# A nanobody against a Bacteroidales exo-alpha-sialidase

The surface this nanobody covers is a patch of beta strands, bordered by loops and the start of the target chain. Leucine and valine side chains lie there among polar and charged ones. The target is an exo-alpha-sialidase from Bacteroidales, possibly a single domain of it.

Target sequence: MPTMVSSGRELICISQKDAHHLDYSTNDGRTWTPRYANSSYGTFLDLLYYGQELLAITSKGLYYSTNDGRTWTPRFTGTTYGDFLTLVNGGKELLAQTSKGLYYSTNEGRTWIKRP

Starting nanobody: QVQLQESGGGLVQPGGSLRLSCAASGFTFSIILMRWYRQAPGEEREFVAFILILADITNYADSVKGRFTISRDNGKNTLYLQMNSLKPEDTAVYFCVARTRDRKQSWGQGTQVTVSS

Here is the predicted structure of the unmutated complex.
């Protein structure tokens, strides 16, 4: 099963055929339609809805979309925090497990602080 | 790879309790995040709870906070979901999901929970 998230109206997943692409479904995953079929941001590795945005870890960094994955903007593409491995909604803060440890963000992933 | 097998589902009356188990096998030392998801008939899968393995940090969907507890054993190979004060709207297939350091996910096959009078 690929990584997938729900917008409430749709499922959005990382394509099993090509991780550079996203697919969506409006029928509970019975059929999938391309949402993003470009290679501009590398391979998608994780997805998370957080606040008003869809966040993605890609092979080129952390990106966000305000239109359910149709277009993407860089959020953080440096190497300061190591490789992002997963994103989770920690409630009051965004959490990331990275290759350098656990980090949190209070500004939607723009900057991160390492948890002790 | 990592393989996951859920158990502990069943039929329970409203107000009752169940404990779900998810046994992980294979390349388990690489697991960094484990989650429970559920899917009711005709609905999309929804997040229930997660645990970040190394930091032992947990969180829950609002609909289950205070009623459900995610935990794991000291061996780190079994994930649990303790479900108390069960309601009919908790009826669903519950799935265990693991994310590993190579940023891939593994899903179990699910276990049915039915809350009915």
């Amino acid at each position: 099963m690929p990584t997938m998230v729900s917008s409430g109206r749709e499922l959005i997943c990382i394509s099993q055929k090509d991780a550079h692409h996203l697919d969506y479904s409006t029928n509970d995953g019975r059929t999938w339609t391309p949402r993003y079929a470009n290679s501009s941001y590398g391979t998608f590795l994780d997805l998370l809805y957080y606040g008003q945005e869809l966040l993605a870890i890609t092979s080129k960094g952390l990106y966000y979309s305000t239109n359910d994955g149709r277009t993407w903007t860089p959020r953080f593409t440096g190497t300061t925090y190591g490789d992002f491995l997963t994103l989770v909604n920690g409630g009051k803060e965004l959490l990331a497990q990275t290759s350098k440890g656990l980090y949190y963000s209070t500004n939607e992933g723009r900057t991160w602080i390492k948890r002790p | 790879q990592v393989q996951l097998q859920e158990s502990g589902g069943g039929l329970v009356q409203p107000g009752g309790s169940l404990r779900l188990s998810c046994a992980a096998s294979g390349f388990t030392f690489s697991i960094i995040l484990m989650r429970w998801y559920r899917q009711a008939p005709g609905e999309e899968r929804e997040f229930v709870a997660f645990i970040l393995i190394l930091a032992d940090i947990t969180n829950y969907a609002d609909s289950v906070k205070g009623r459900f507890t995610i935990s794991r054993d000291n061996g780190k190979n079994t994930l649990y979901l303790q479900m108390n004060s069960l309601k009919p709207e908790d009826t669903a297939v519950y799935f265990c999901v693991a994310r590993t350091r190579d940023r891939k996910q593994s899903w179990g096959q699910g276990t049915q929970v039915t809350v009915s009078s």

Residues are numbered sequentially along each chain, not by an antibody scheme, and CDR1 to CDR3 are the binder's variable loops. All structures here are computed, and each outcome comes from comparing predicted interfaces, not from measurement. Each variant makes one change to the best design so far.

## Where CDR3 and CDR2 meet the target

R99I replaces a CDR3 arginine that forms a salt bridge with the target's Asp46 and hydrogen bonds to Thr86 and the backbones of Leu45 and Leu85. The modelled interface deteriorates sharply, and the variant cannot be placed reliably on the target. Isoleucine has neither a charge nor side-chain hydrogen-bond donors, so losing this polar network is the likely cause.

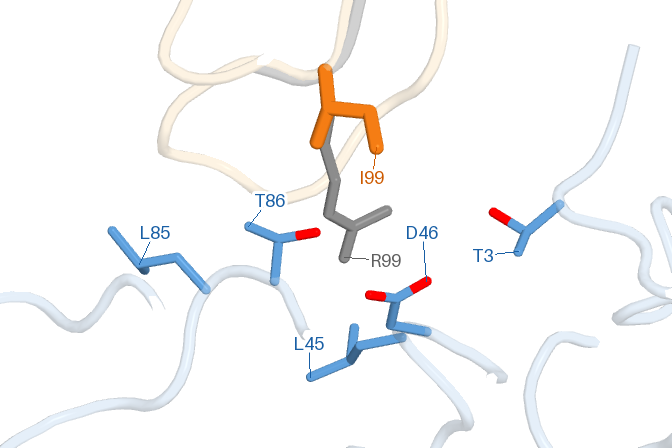
R99I laid onto the earlier design's pose near the target's Leu45, Asp46, Leu85 and Thr86, with the old side chain gray, the new one orange and target residues blue. Dashes in these pictures mark polar contacts in a single prediction; the description keeps to bonds found in a majority of the models.

In CDR2, I57N changes an isoleucine that rests against the target's Leu102. This variant is a far poorer predicted binder, with no dependable bound position. A small polar amide is probably a poor partner for a leucine, as it gives up water without gaining a hydrogen bond from that side chain.

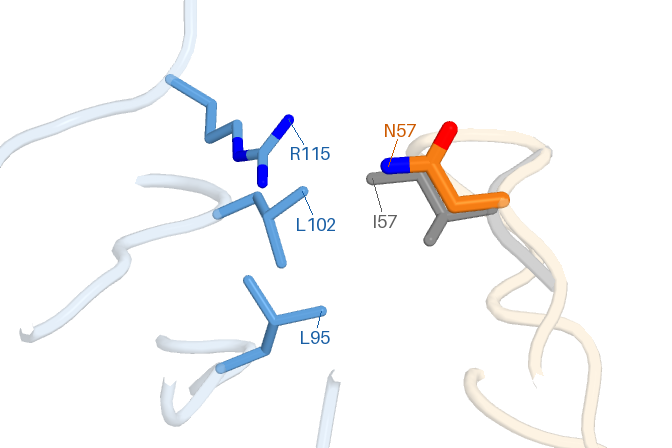
I57N laid onto the earlier design's pose, beside the target's Leu95, Leu102 and Arg115.

Q105W alters a CDR3 glutamine that only grazes the target's Thr3. The modelled interface deteriorates greatly, and the binder's placement becomes uncertain. So faint a contact hardly explains the loss, though tryptophan may be too bulky beside the target's N-terminus. The starting design remains the best so far.

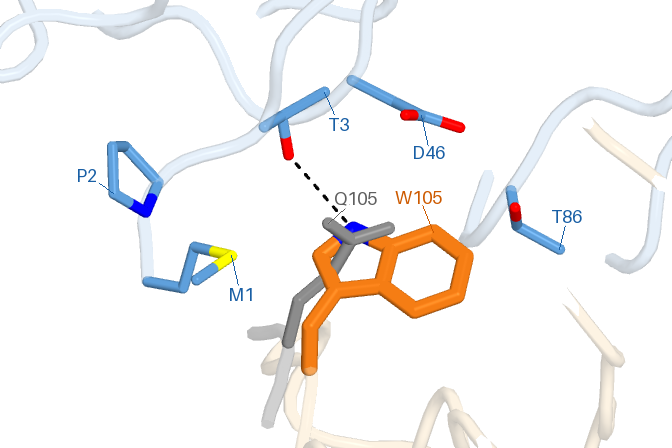
Q105W near the target's Met1, Pro2, Thr3, Asp46 and Thr86.

## CDR1 and CDR2 along the strands

The binder's Ile32, in CDR1, lies against the target's Leu85, Thr86 and Gln97. I32L turns it into its isomer, leucine. The modelled interface improves, and the change is carried forward. Leu32 still meets Leu85 and Gln97 but no longer Thr86, so the gain does not come from having more partners. Leucine branches one carbon farther from the backbone, a shape that may fit this spot more comfortably.

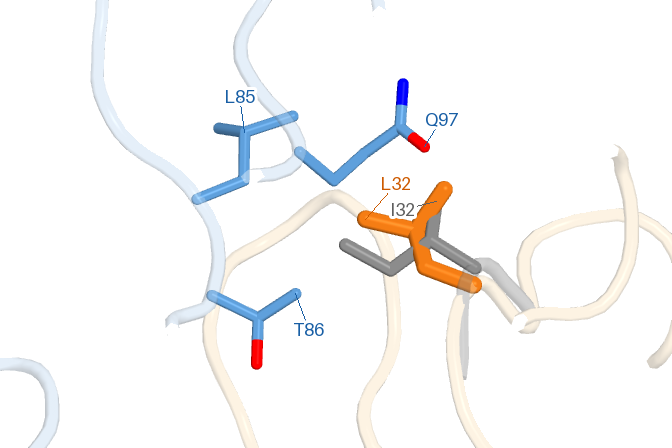
I32L beside the target's Leu85, Thr86 and Gln97.

L32V shortens that same residue, now in contact with the target's Leu85 and Gln97. The result is a much poorer predicted binder that has no trustworthy placement, so Leu32 stays. All three residues tried here are hydrophobic, which points to size and shape as the difference. Valine may be too short to reach Leu85 well, and it shares isoleucine's branch next to the backbone.

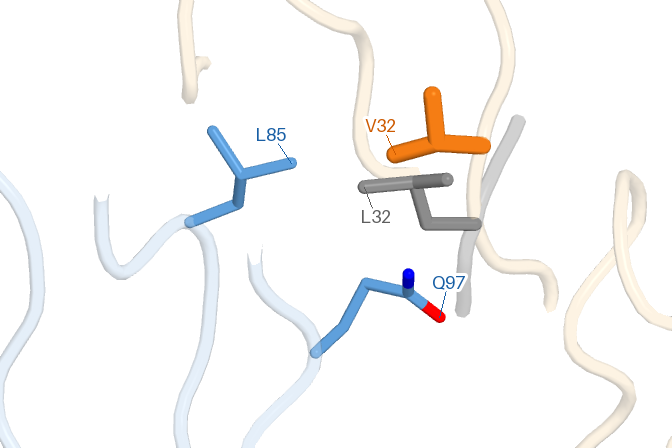
L32V beside the target's Leu85 and Gln97.

I57Y returns to CDR2, where Ile57 in the best design so far only brushes the target's Leu95, Leu102 and Arg115. The variant is a better predicted binder and becomes the best design so far. Tyr57 settles against all three residues. Its broad ring plausibly covers the leucines and lies along the arginine, offering a nonpolar surface that isoleucine supplies in part and asparagine lacks.

The binder also shifts on the target, which may contribute. Its Leu33 and Leu52 gain contact with the target's Thr86, and Leu32 trades its packing against Gln97 for a backbone hydrogen bond. The binder's Glu44 loses a hydrogen bond to the target's Ser6, and Phe50 parts from the target's Asn89.

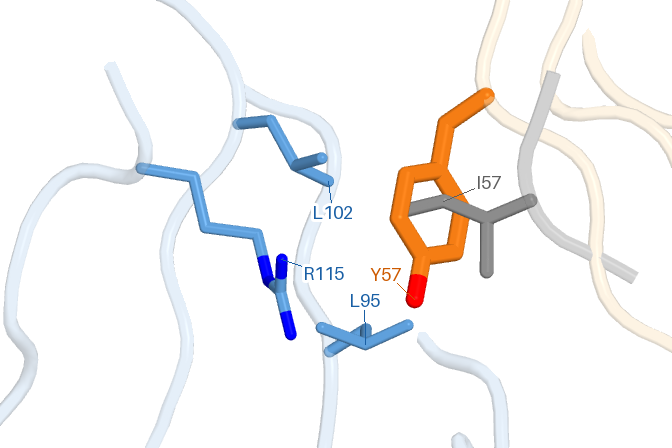
I57Y with the target's Leu95, Leu102 and Arg115.

## CDR3 beside Asp46, Leu85 and Leu45

R99G removes the side chain of the binder's Arg99, which still forms its salt bridge with the target's Asp46. The modelled interface deteriorates severely, leaving no credible bound arrangement. Glycine may also loosen the loop, but the similar result with isoleucine suggests a shared cause: neither can pair with the aspartate.

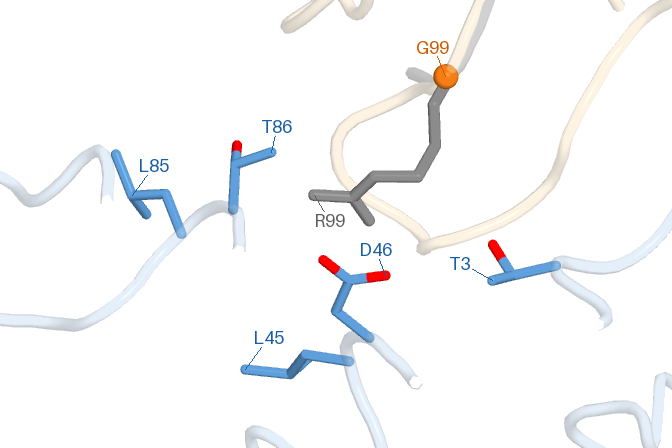
R99G laid onto the earlier design's pose, near the target's Leu45, Asp46, Leu85 and Thr86.

Two positions along, R101Y replaces an arginine in only marginal contact with the target's Leu85. Predicted binding is essentially unchanged, and the change is not kept. Tyr101 does rest against Leu85, but that contact apparently adds little, or is offset by a cost the contacts do not reveal.

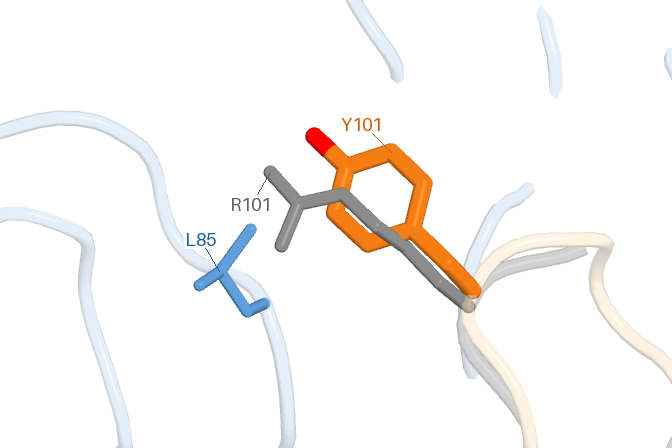
R101Y beside the target's Leu85.

R103L changes an arginine that lies across the target's Ile14, Ala19 and Leu45 and makes backbone hydrogen bonds with Thr3. This is a far poorer predicted binder. Leu103 keeps only the contact with Leu45, while the binder's framework residue Trp107 picks up the target's Met1. Although the neighbouring side chains are nonpolar, leucine probably lacks the reach to span them, and the hydrogen bonds to Thr3 go too. An arginine can be useful for its length as well as its charge.

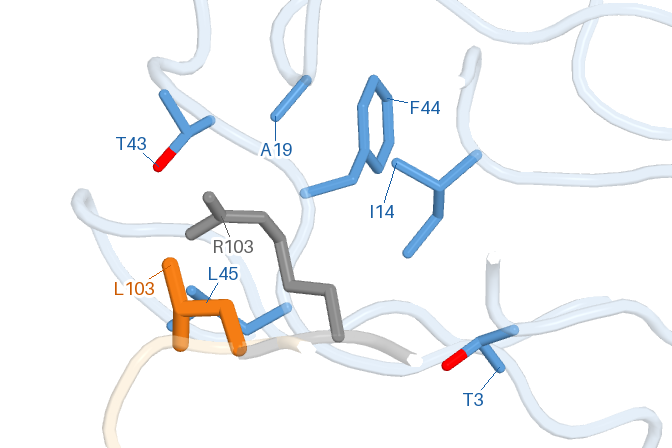
R103L among the target's Thr3, Ile14, Ala19, Phe44 and Leu45.

## Around Gln97, Leu85 and Gly90

I53H puts histidine in place of a CDR2 isoleucine that just skims the target's Gln97. The modelled interface deteriorates drastically, and the complex is no longer predicted with confidence. The light contact does not account for this. Ile53 may help shape CDR2 in a way that a flat, more polar ring cannot.

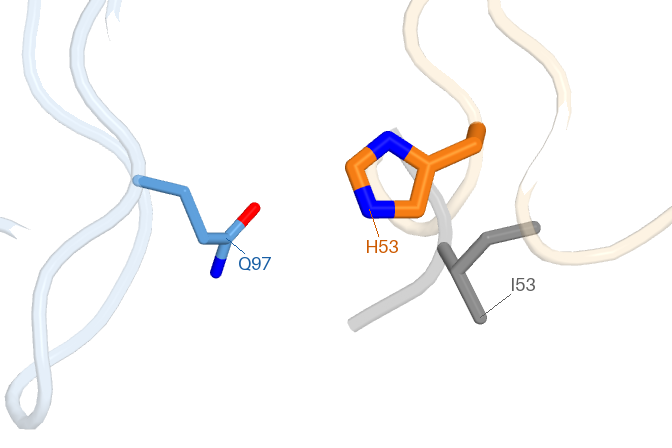
I53H near the target's Gln97.

R101S swaps the binder's Arg101, with its glancing contact to the target's Leu85, for a small polar residue. The modelled interface holds about level, and arginine is retained. Ser101 makes no consistent contact with the target. Since arginine, tyrosine and serine perform alike, this side chain seems to bear little of the load.

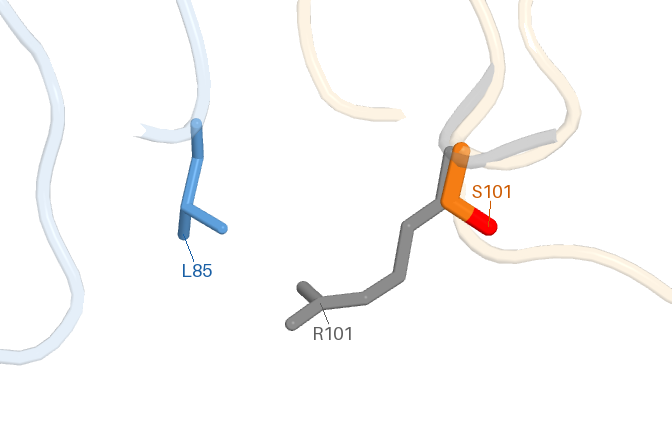
R101S near the target's Leu85.

The binder's Leu54, in CDR2, leans on the target's Gln97 and forms a backbone hydrogen bond with it. L54P gives a poorer predicted binder and is set aside. Pro54 retains only a faint contact with Gln97. In CDR3, Arg101 gains contact with the target's Leu85, while Arg103 loses Ile14. Proline has no backbone NH to donate and restricts the loop's shape, either of which could cost the hydrogen bond.

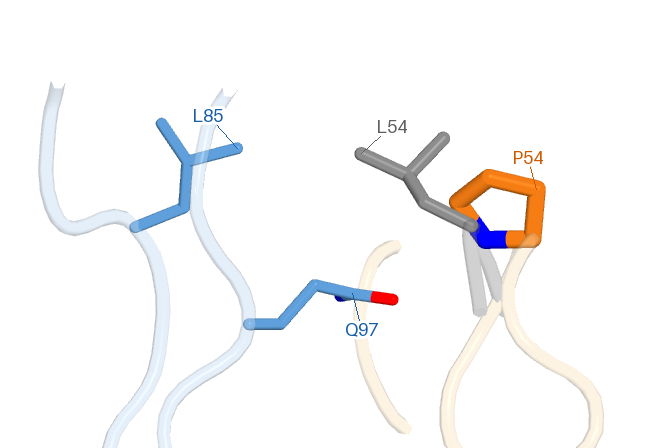
L54P with the target's Gln97 and Leu85.

N59T changes a CDR2 asparagine that sits at the limit of contact with the target's Gly90. The modelled interface deteriorates by a wide margin. Thr59 has no stable target partner, and the nearby Tyr57 loses its contact with the target's Arg115. Threonine's branch may disturb how the tyrosine sits, although these small differences do not fully explain so large a drop.

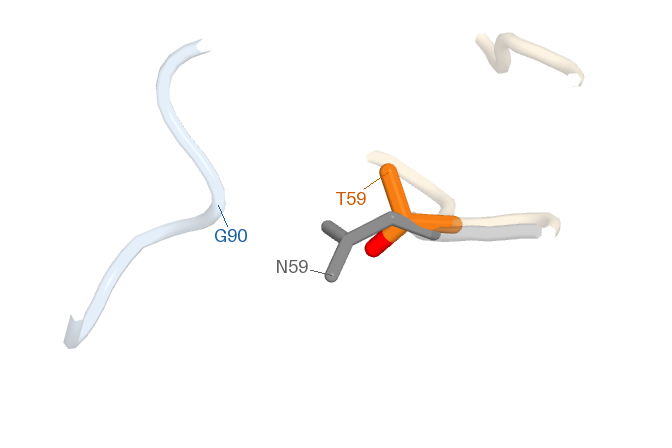
N59T near the target's Gly90.

L52T replaces a CDR2 leucine nestled against the target's Thr86, Val88 and Gln97. The variant is a much poorer predicted binder, and its position on the target is unresolved. Threonine is shorter and more polar, so it probably leaves a gap over Val88 in the middle of the interface.

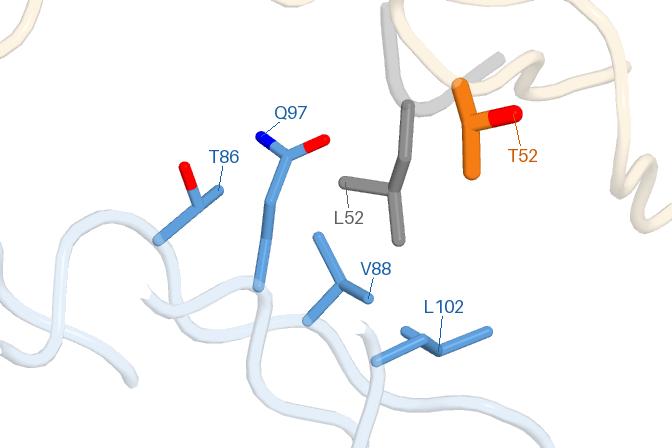
L52T laid onto the earlier design's pose, near the target's Thr86, Val88, Gln97 and Leu102.

## The rim of CDR3 and CDR1

K104T shortens a CDR3 lysine that lightly touches the target's Met1, Pro2 and Thr3. There is no appreciable difference in predicted binding, and Lys104 stays. Thr104 grazes only Met1, while the binder's Arg101 comes to rest against the target's Leu85. The lysine's length and charge appear dispensable at this edge.

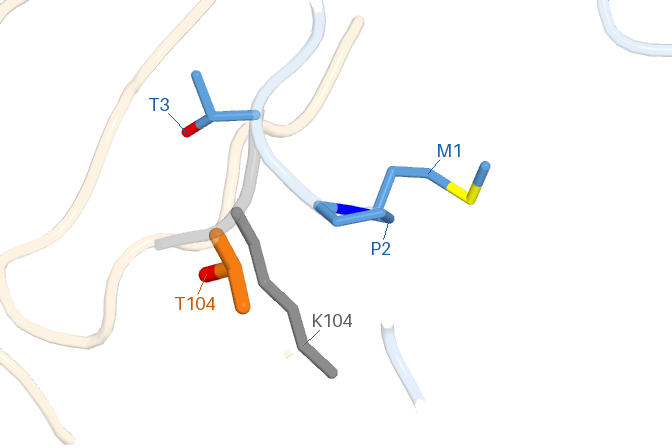
K104T beside the target's Met1, Pro2 and Thr3.

F29S exchanges a CDR1 phenylalanine, which has no lasting contact with the target, for serine. The modelled interface improves, and the change is kept. Ser29 has no lasting target contact either, so its contacts do not explain the gain. One possibility is that the smaller residue lets CDR1 adopt a more suitable shape.

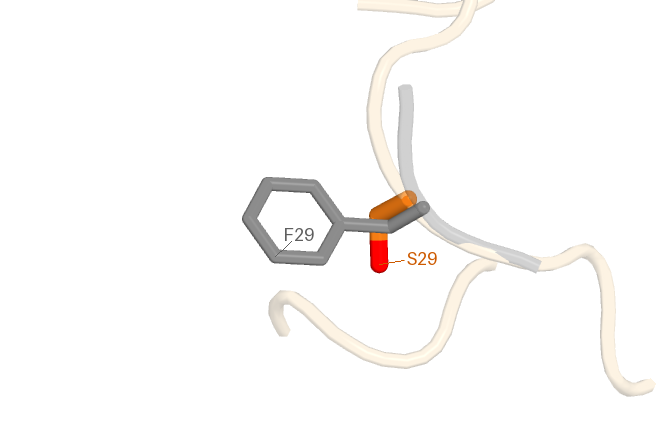
F29S, with no target residue close enough to be drawn.

## The assembled interface

The best design overall carries F29S, I32L and I57Y. It is a far better predicted binder than the starting nanobody, and its interface is modelled with confidence.

Final nanobody: QVQLQESGGGLVQPGGSLRLSCAASGFTSSILLMRWYRQAPGEEREFVAFILILADYTNYADSVKGRFTISRDNGKNTLYLQMNSLKPEDTAVYFCVARTRDRKQSWGQGTQVTVSS

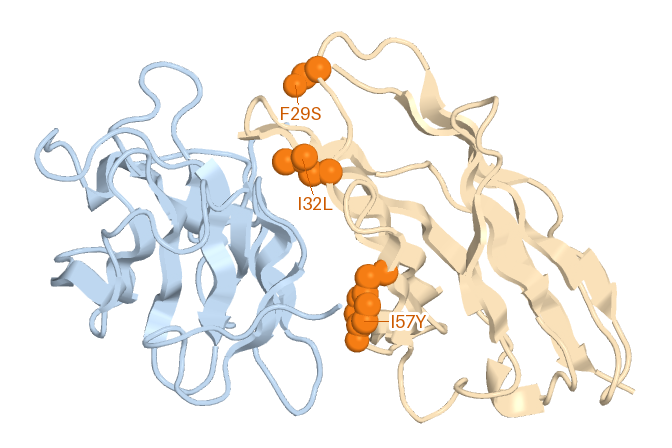
The whole final complex, with the target pale blue, the binder pale orange and the side chains that differ from the start shown as orange spheres.

In CDR3, the predictions favor two arginines with different jobs. The binder's Arg99 pairs with the target's Asp46 and hydrogen bonds to Thr86 and the backbones of Leu45 and Leu85. Arg103 stretches across the target's Ile14, Ala19, Phe44 and Leu45, with backbone hydrogen bonds to Thr3.

Along the strands, the predictions favor well-fitted, largely nonpolar side chains on the binder: leucine at 32 against the target's Leu85, leucine at 52 over Thr86 and Val88, and tyrosine at 57 against Leu95, Leu102 and Arg115. The binder's Leu33 and Phe50 also cover Val88, though neither is varied here. The target's Gln97 is held by backbone hydrogen bonds from binder residues 32 and 53 to 55. Positions 101 and 104 tolerate the substitutions tried, and serine is preferred to phenylalanine at 29.

The predictions disfavor losing the charge at 99, shortening 32 or 103, placing small polar residues at 52 or 57, and putting proline at 54. They also favor keeping the binder's Ile53, Asn59 and Gln105 over the histidine, threonine and tryptophan tried there, since even a residue in light contact with this target can be costly to change.